User: The target is the polyhydroxyalkanoic acid system protein from Methylobacterium.

Target sequence: MPKRLTITVPHALGAAEVRRRIDLHMDWAFRRLEAEKIRVEAEDWLGNRRAFSGSGYGQTARVAIQVADDALEVEALVPWMASLFAPVIESVGRHYVGRLLSDEAA

Starting minibinder sequence: MSKADQYRERFKELFISGDASDEELEKLSDEFLEVLAKELGRPHFTKEERNSFFFLLKIAIGISIVFEEQ

The two are predicted to dock like this:
Amino acid sequence: MPKRLTITVPHALGAAEVRRRIDLHMDWAFRRLEAEKIRVEAEDWLGNRRAFSGSGYGQTARVAIQVADDALEVEALVPWMASLFAPVIESVGRHYVGRLLSDEAA
Amino acid sequence: MSKADQYRERFKELFISGDASDEELEKLSDEFLEVLAKELGRPHFTKEERNSFFFLLKIAIGISIVFEEQ
Repeated sequence: MPKRLTITVPHALGAAEVRRRIDLHMDWAFRRLEAEKIRVEAEDWLGNRRAFSGSGYGQTARVAIQVADDALEVEALVPWMASLFAPVIESVGRHYVGRLLSDEAA
Repeated sequence: MSKADQYRERFKELFISGDASDEELEKLSDEFLEVLAKELGRPHFTKEERNSFFFLLKIAIGISIVFEEQ
């Protein structure tokens, strides 16, 4: 049974700027993940929502990003083993979303 | 704090700092899975279960590298 994880991070950038940063950095992230033998497929933006899937080692994960003017929500469906690791996944995810929303990623 | 929680904290530190080598992560992962199996009353995790953990590990490493190298 897959594990559902959700994080929400506030910001003051506006939805358009966050989408721009996502698009800017996600191509690089996909190339790095493919180098680790994780195949990534991305859907187009549907409004302020974009969905991704990753697969490798016989496993699959799905991620959906919902961007608002004042917050970014990331929802992931990951293998059940993630349940044994969930606080780490949430903490690490929140850390890197924070970096995406910081001046470093502009 | 349980033994498993100690490993969870160690992983968190390694993924955020980006200081772990592949060898260190593999060894830490083997130790963690041994602790978890014991806590769950199982002799070991199956190959598919170990692959699931490895999949999660490789995703975390890949994301960490993106932010360390940009």

All structures and binding effects here are computed, not measured.

Give me a call on K47Q with V66A, both in binder helix 3: keep, cut, or indifferent? Lys47 has no steady target contact, while Val66 rests against target Trp28, Ala29 and Arg32.

Expert: Keep; predicted binding improves, and both edits enter the parent sequence. Gln47 also finds no steady partner, and Ala66 retains target Ala29 and Arg32 but leaves Trp28. A smaller side chain may sit more comfortably against this target helix, though neither edit is tested alone.

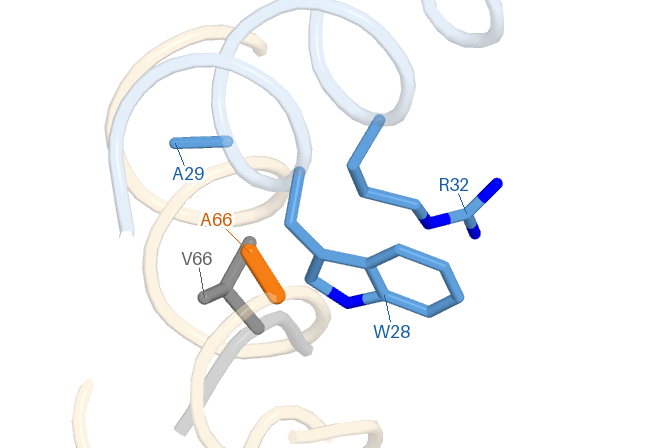
V66A beside target Trp28, Ala29 and Arg32, with the old side chain gray, the new one orange and target residues blue. Throughout, dashed lines are the polar contacts of just the one model drawn; some don't hold up in repeat predictions, and the text doesn't count them.

User: Do S52L and I63L in helix 3 strengthen or weaken the complex? Ser52 touches target Gln59, Pro79 and Met81, and Ile63 touches target Tyr96.

Expert: They weaken it greatly in the prediction, so both are dropped. Leu52 adds target Ala82, Leu63 switches to target Leu33, and binder Arg8 and Ile16 lose hydrogen bonds. The altered bulk may shift how the binder sits, disturbing helix 1.

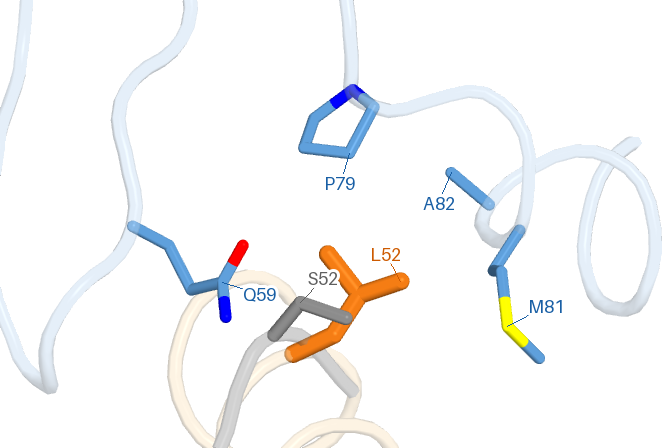
S52L with target Gln59, Pro79, Met81 and Ala82.

User: Does I61Y undermine what the parent sequence already does well? Ile61, in helix 3, has no lasting target contact.

Expert: No, predicted binding keeps pace, and the parent sequence stands. Tyr61 reaches target Glu36, but a ring against a charged side chain probably adds little.

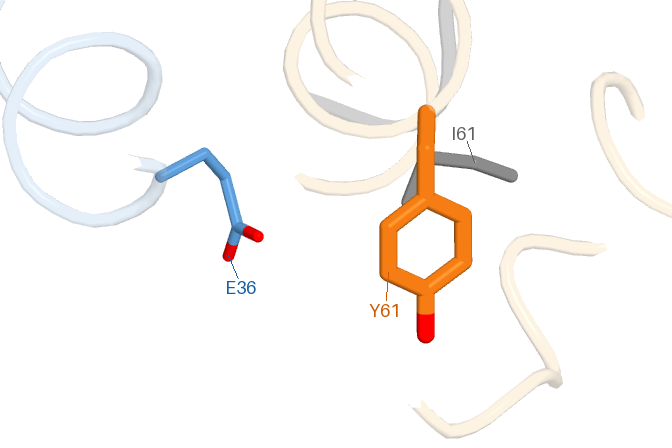
I61Y with target Glu36.

User: Should I expect R8Q to boost binding? Arg8, in helix 1, hydrogen-bonds to the backbone of target Leu84 and lies against Phe85 and Val88.

Expert: No, expect a decline, so Arg8 stays. Gln8 still touches target Phe85 and Val88 but loses the hydrogen bond. Glutamine is probably too short to reach that backbone.

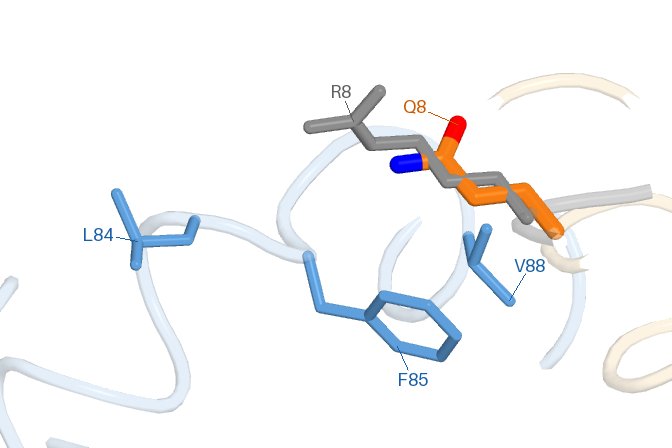
R8Q with target Leu84, Phe85 and Val88.

User: What is your call on N51G, I59M and I63V in helix 3? Asn51 grazes target Tyr57 and Gln59, Ile59 meets target Ile38, and Ile63 meets target Tyr96.

Expert: Cut; modelled binding worsens. Met59 adds target Ala61 and the other two keep their partners, so the contacts do not explain it. Glycine and valine may make the helix less stable.

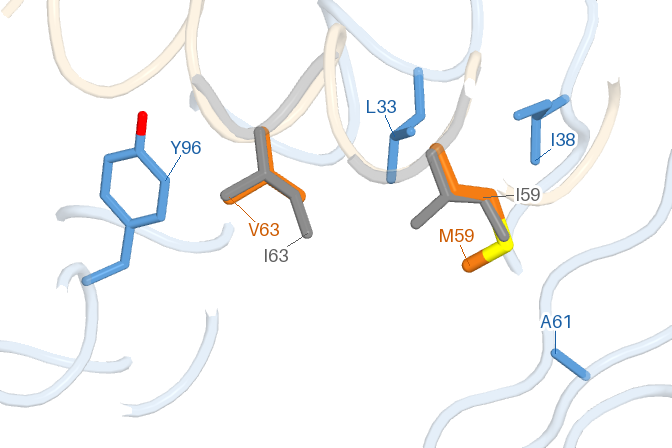
I59M and I63V with target Leu33, Ile38, Ala61 and Tyr96.

User: Does L56M strengthen or weaken the complex? Leu56, in helix 3, sits among target Val78, Met81, Ala82 and Phe85.

Expert: It does neither in the prediction, and Leu56 remains. Met56 keeps target Val78 and Ala82 while trading Met81 and Phe85 for Pro79. This nonpolar patch seems to accept either similarly sized side chain.

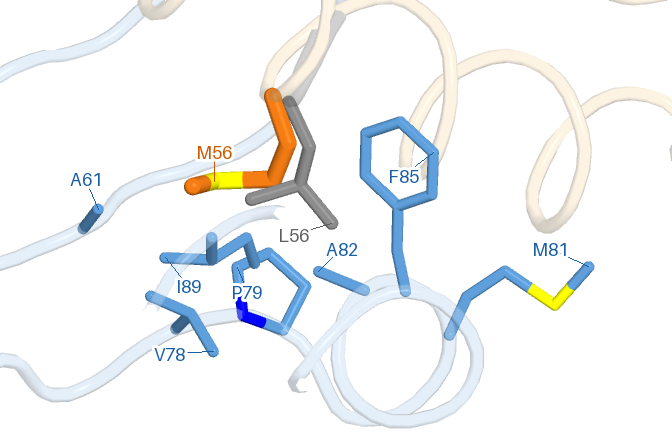
L56M with target residues including Val78, Pro79, Met81, Ala82 and Phe85.

User: Do L33H, E49K and E69R undermine the parent sequence? Binder Leu33 in helix 2 brushes target Met81, and Glu49 in helix 3 rests on it. Glu69, in the binder's tail, touches target Trp28 and forms a salt bridge with Arg32.

Expert: Yes, predicted binding falls sharply, and the variant is discarded. His33 has no steady contact, Lys49 still meets target Met81, and Arg69 only skims target Trp28. Replacing the acidic partner of target Arg32 with a positive charge is a plausible cause, though the other edits may contribute.

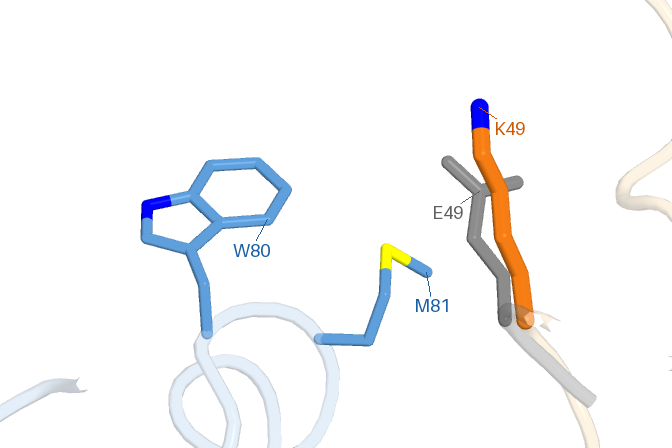
E49K with target Trp80 and Met81.

User: Should I expect a boost from E68N? Glu68, at the end of helix 3, forms a salt bridge with target Arg99.

Expert: Yes, a boost is predicted, and E68N joins the parent sequence. Asn68 hydrogen-bonds to target Arg99, and the backbone of binder Phe67 now does too. The shorter, neutral side chain may let that arginine settle against the helix end, outweighing the lost charge pair.

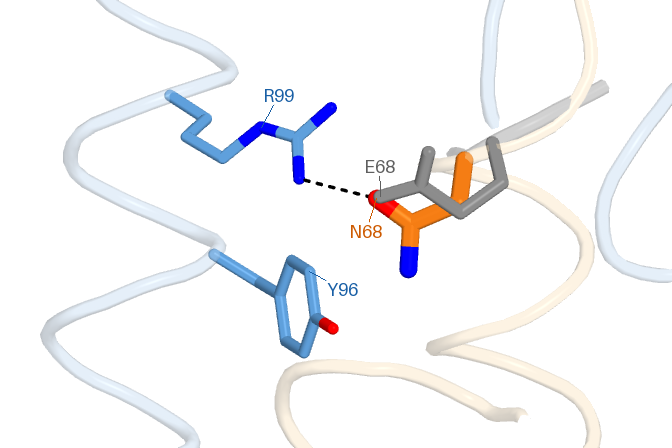
E68N with target Tyr96 and Arg99.

User: Keep, cut, or indifferent on D22K with K58S? Asp22, in helix 2, lies near the like-charged target Glu36. Lys58, in helix 3, forms a salt bridge with that glutamate and touches target Tyr57.

Expert: Indifferent; computed binding is flat, so this variant is not adopted. Lys22 pairs with target Glu36, while Ser58 touches target Ile38 and hydrogen-bonds to Tyr57. Gaining one salt bridge may simply offset losing the other.

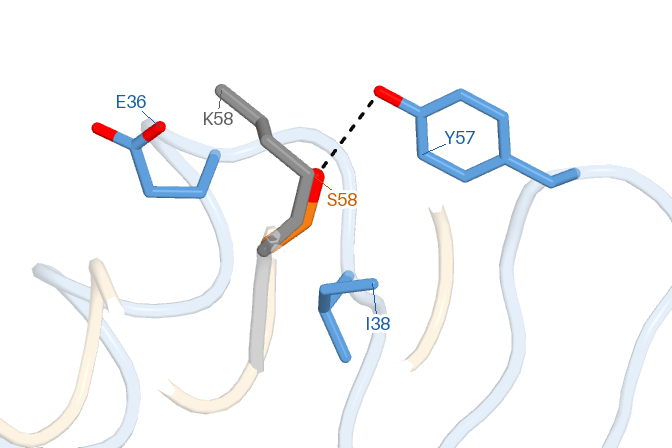
K58S with target Glu36, Ile38 and Tyr57.

User: Do S52R and S64A in helix 3 strengthen or weaken the complex? Ser52 currently touches target Gln59, and Ser64 hydrogen-bonds to target Tyr96.

Expert: They weaken the modelled complex, and neither is kept. Arg52 adds a backbone hydrogen bond to target Gln59, while Ala64 loses the bond to target Tyr96. Binder Phe54 and Phe55 lose contact with target Tyr57 and Gly54, respectively. Arginine may crowd this region, although the two edits cannot be separated.

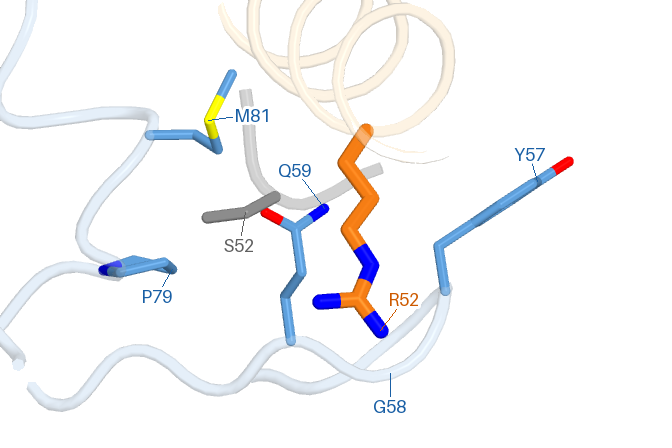
S52R with target Tyr57, Gly58, Gln59, Pro79 and Met81.

User: Do D22K, S52A and A60L undermine the parent sequence? Asp22 still sits near target Glu36, Ser52 touches target Gln59, and Ala60 in helix 3 has no steady partner.

Expert: No, they are predicted to build on it, and all three are carried forward. Lys22 forms a salt bridge with target Glu36, Ala52 fits against target Gln59, Pro79 and Met81, and Leu60 reaches target Phe85 and Val92. This time repulsion becomes attraction with binder Lys58 still present. That and the added nonpolar contact may both help, but no single edit can take the credit.

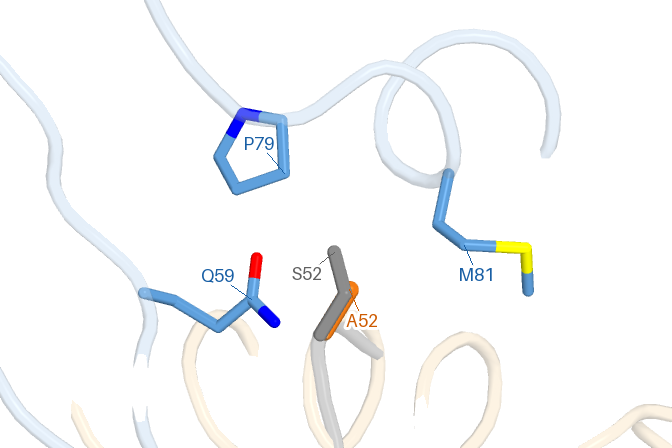
S52A with target Gln59, Pro79 and Met81.

User: Should I expect S64W to boost binding? Ser64 still lies against target Tyr96 and hydrogen-bonds to it.

Expert: No, expect no real change; Ser64 stays. Trp64 loses the bond and only grazes target Tyr96, which suggests that this hydrogen bond is dispensable.

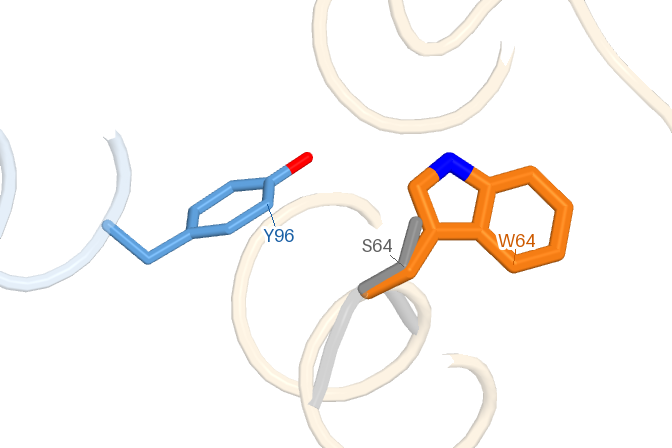
S64W with target Tyr96.

User: Does F15V strengthen or weaken the complex? Phe15, in helix 1, covers target Phe85, Val88 and Val92, and its backbone hydrogen-bonds to Tyr96.

Expert: Neither, by the prediction, so the parent sequence is unchanged. Val15 keeps only target Val92. Binder Leu40 and Leu56 gain contacts on the same nonpolar surface, which may compensate.

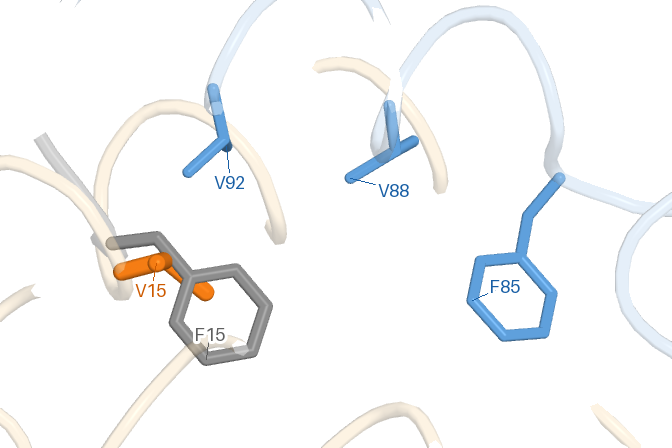
F15V with target Phe85, Val88 and Val92.

User: Does I65R undermine what the parent sequence does well? Ile65, in helix 3, leans on target Arg32.

Expert: No, it improves predicted binding and is kept. Arg65 forms a salt bridge with target Glu36, binder Glu69 regains its bridge to target Arg32, and binder Ile63 picks up target Leu33. Arginine probably suits this charged stretch better than a nonpolar side chain does.

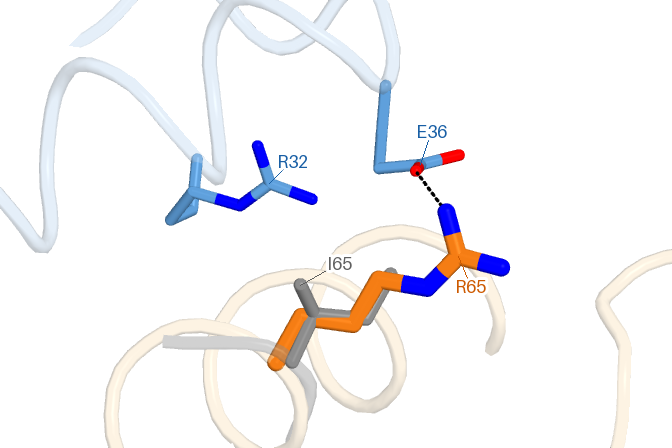
I65R with target Arg32 and Glu36.

User: Give me a call on F32H, F45I and G62S. Phe32 in helix 2 touches target Phe85, and Phe45 in a loop touches target Met81 and Leu84. Gly62 in helix 3 just brushes target Arg32, Leu33 and Glu36.

Expert: Cut; computed binding is much worse. His32 still meets target Phe85, Ile45 loses target Leu84, and Ser62 presses against target Arg32 and Leu33. Removing the phenylalanines may thin the nonpolar cover, and serine may crowd a close approach between helices. Their separate effects are unknown.

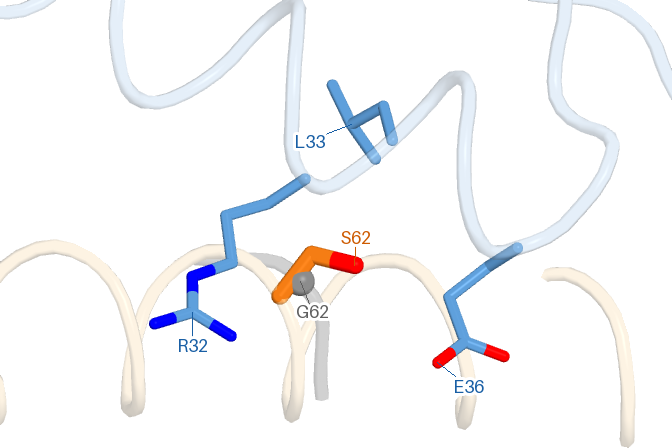
G62S with target Arg32, Leu33 and Glu36.

User: Do D19E and L40M strengthen or weaken the complex? Asp19, in a loop, has no steady contact, and Leu40 in helix 2 lightly touches target Leu84.

Expert: They are predicted to do neither and are left out. Glu19 finds no partner, while Met40 rests more fully on target Leu84, apparently too small a gain to matter.

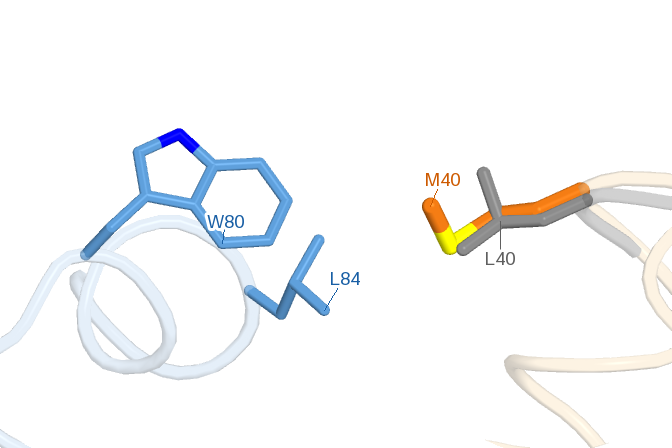
L40M with target Trp80 and Leu84.

User: Should I expect a boost from S21T with H44S? Both are binder loop positions without lasting target contact.

Expert: No, expect about the same binding, and neither is adopted. Thr21 and Ser44 do not engage the target either, which probably explains it.

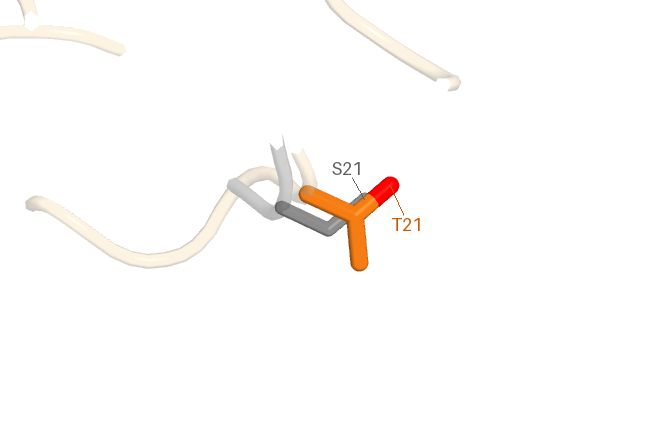
S21T, with no target residue near enough to be drawn.

User: Which design comes out best overall?

Expert: The one carrying D22K, K47Q, S52A, A60L, I65R, V66A and E68N. It is predicted to bind far better than the starting design, and its interface is modelled with confidence.

Final sequence: MSKADQYRERFKELFISGDASKEELEKLSDEFLEVLAKELGRPHFTQEERNAFFFLLKILIGISRAFNEQ

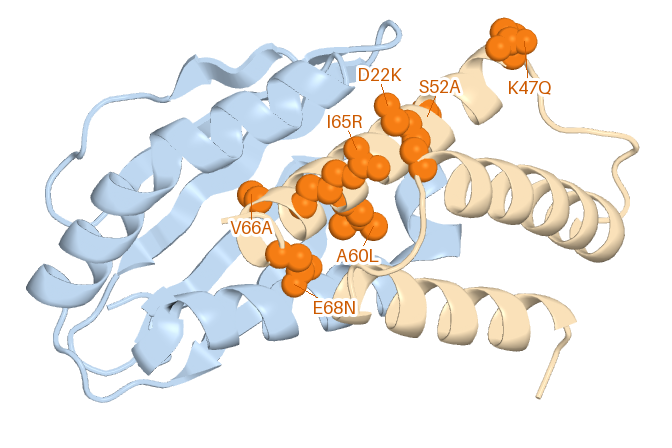
The whole final complex, with the target pale blue, the binder pale orange and side chains that differ from the start as orange spheres.

User: What does this target want from a binder?

Expert: The predictions favor a broad nonpolar face with well-placed polar groups around it. Binder Phe11, Phe15, Phe32, Phe45, Phe53 and Leu60 cover the target surface around Met81, Leu84, Phe85 and Val88. Binder Phe55 lies across the target's strands, and binder Phe67 meets target Tyr96, Arg99 and Leu100, though neither position is varied. There is some latitude, since methionine at binder position 56, valine at 15 and tryptophan at 64 are each tolerated.

The clearest preferences come from single edits: binder Arg8 to reach the backbone of target Leu84, binder Arg65 to pair with target Glu36, and binder Asn68 to hydrogen-bond with target Arg99. Combined edits suggest, less firmly, alanine at binder positions 52 and 66, leucine at 60, and lysine at 22 alongside Lys58.

The predictions argue against shortening binder Arg8 to glutamine. With the caveat that these edits come in groups, they also disfavor bulk at position 52, a positive charge at 69 near target Arg32, and replacing binder Phe32, Phe45, Gly62 or Ile63.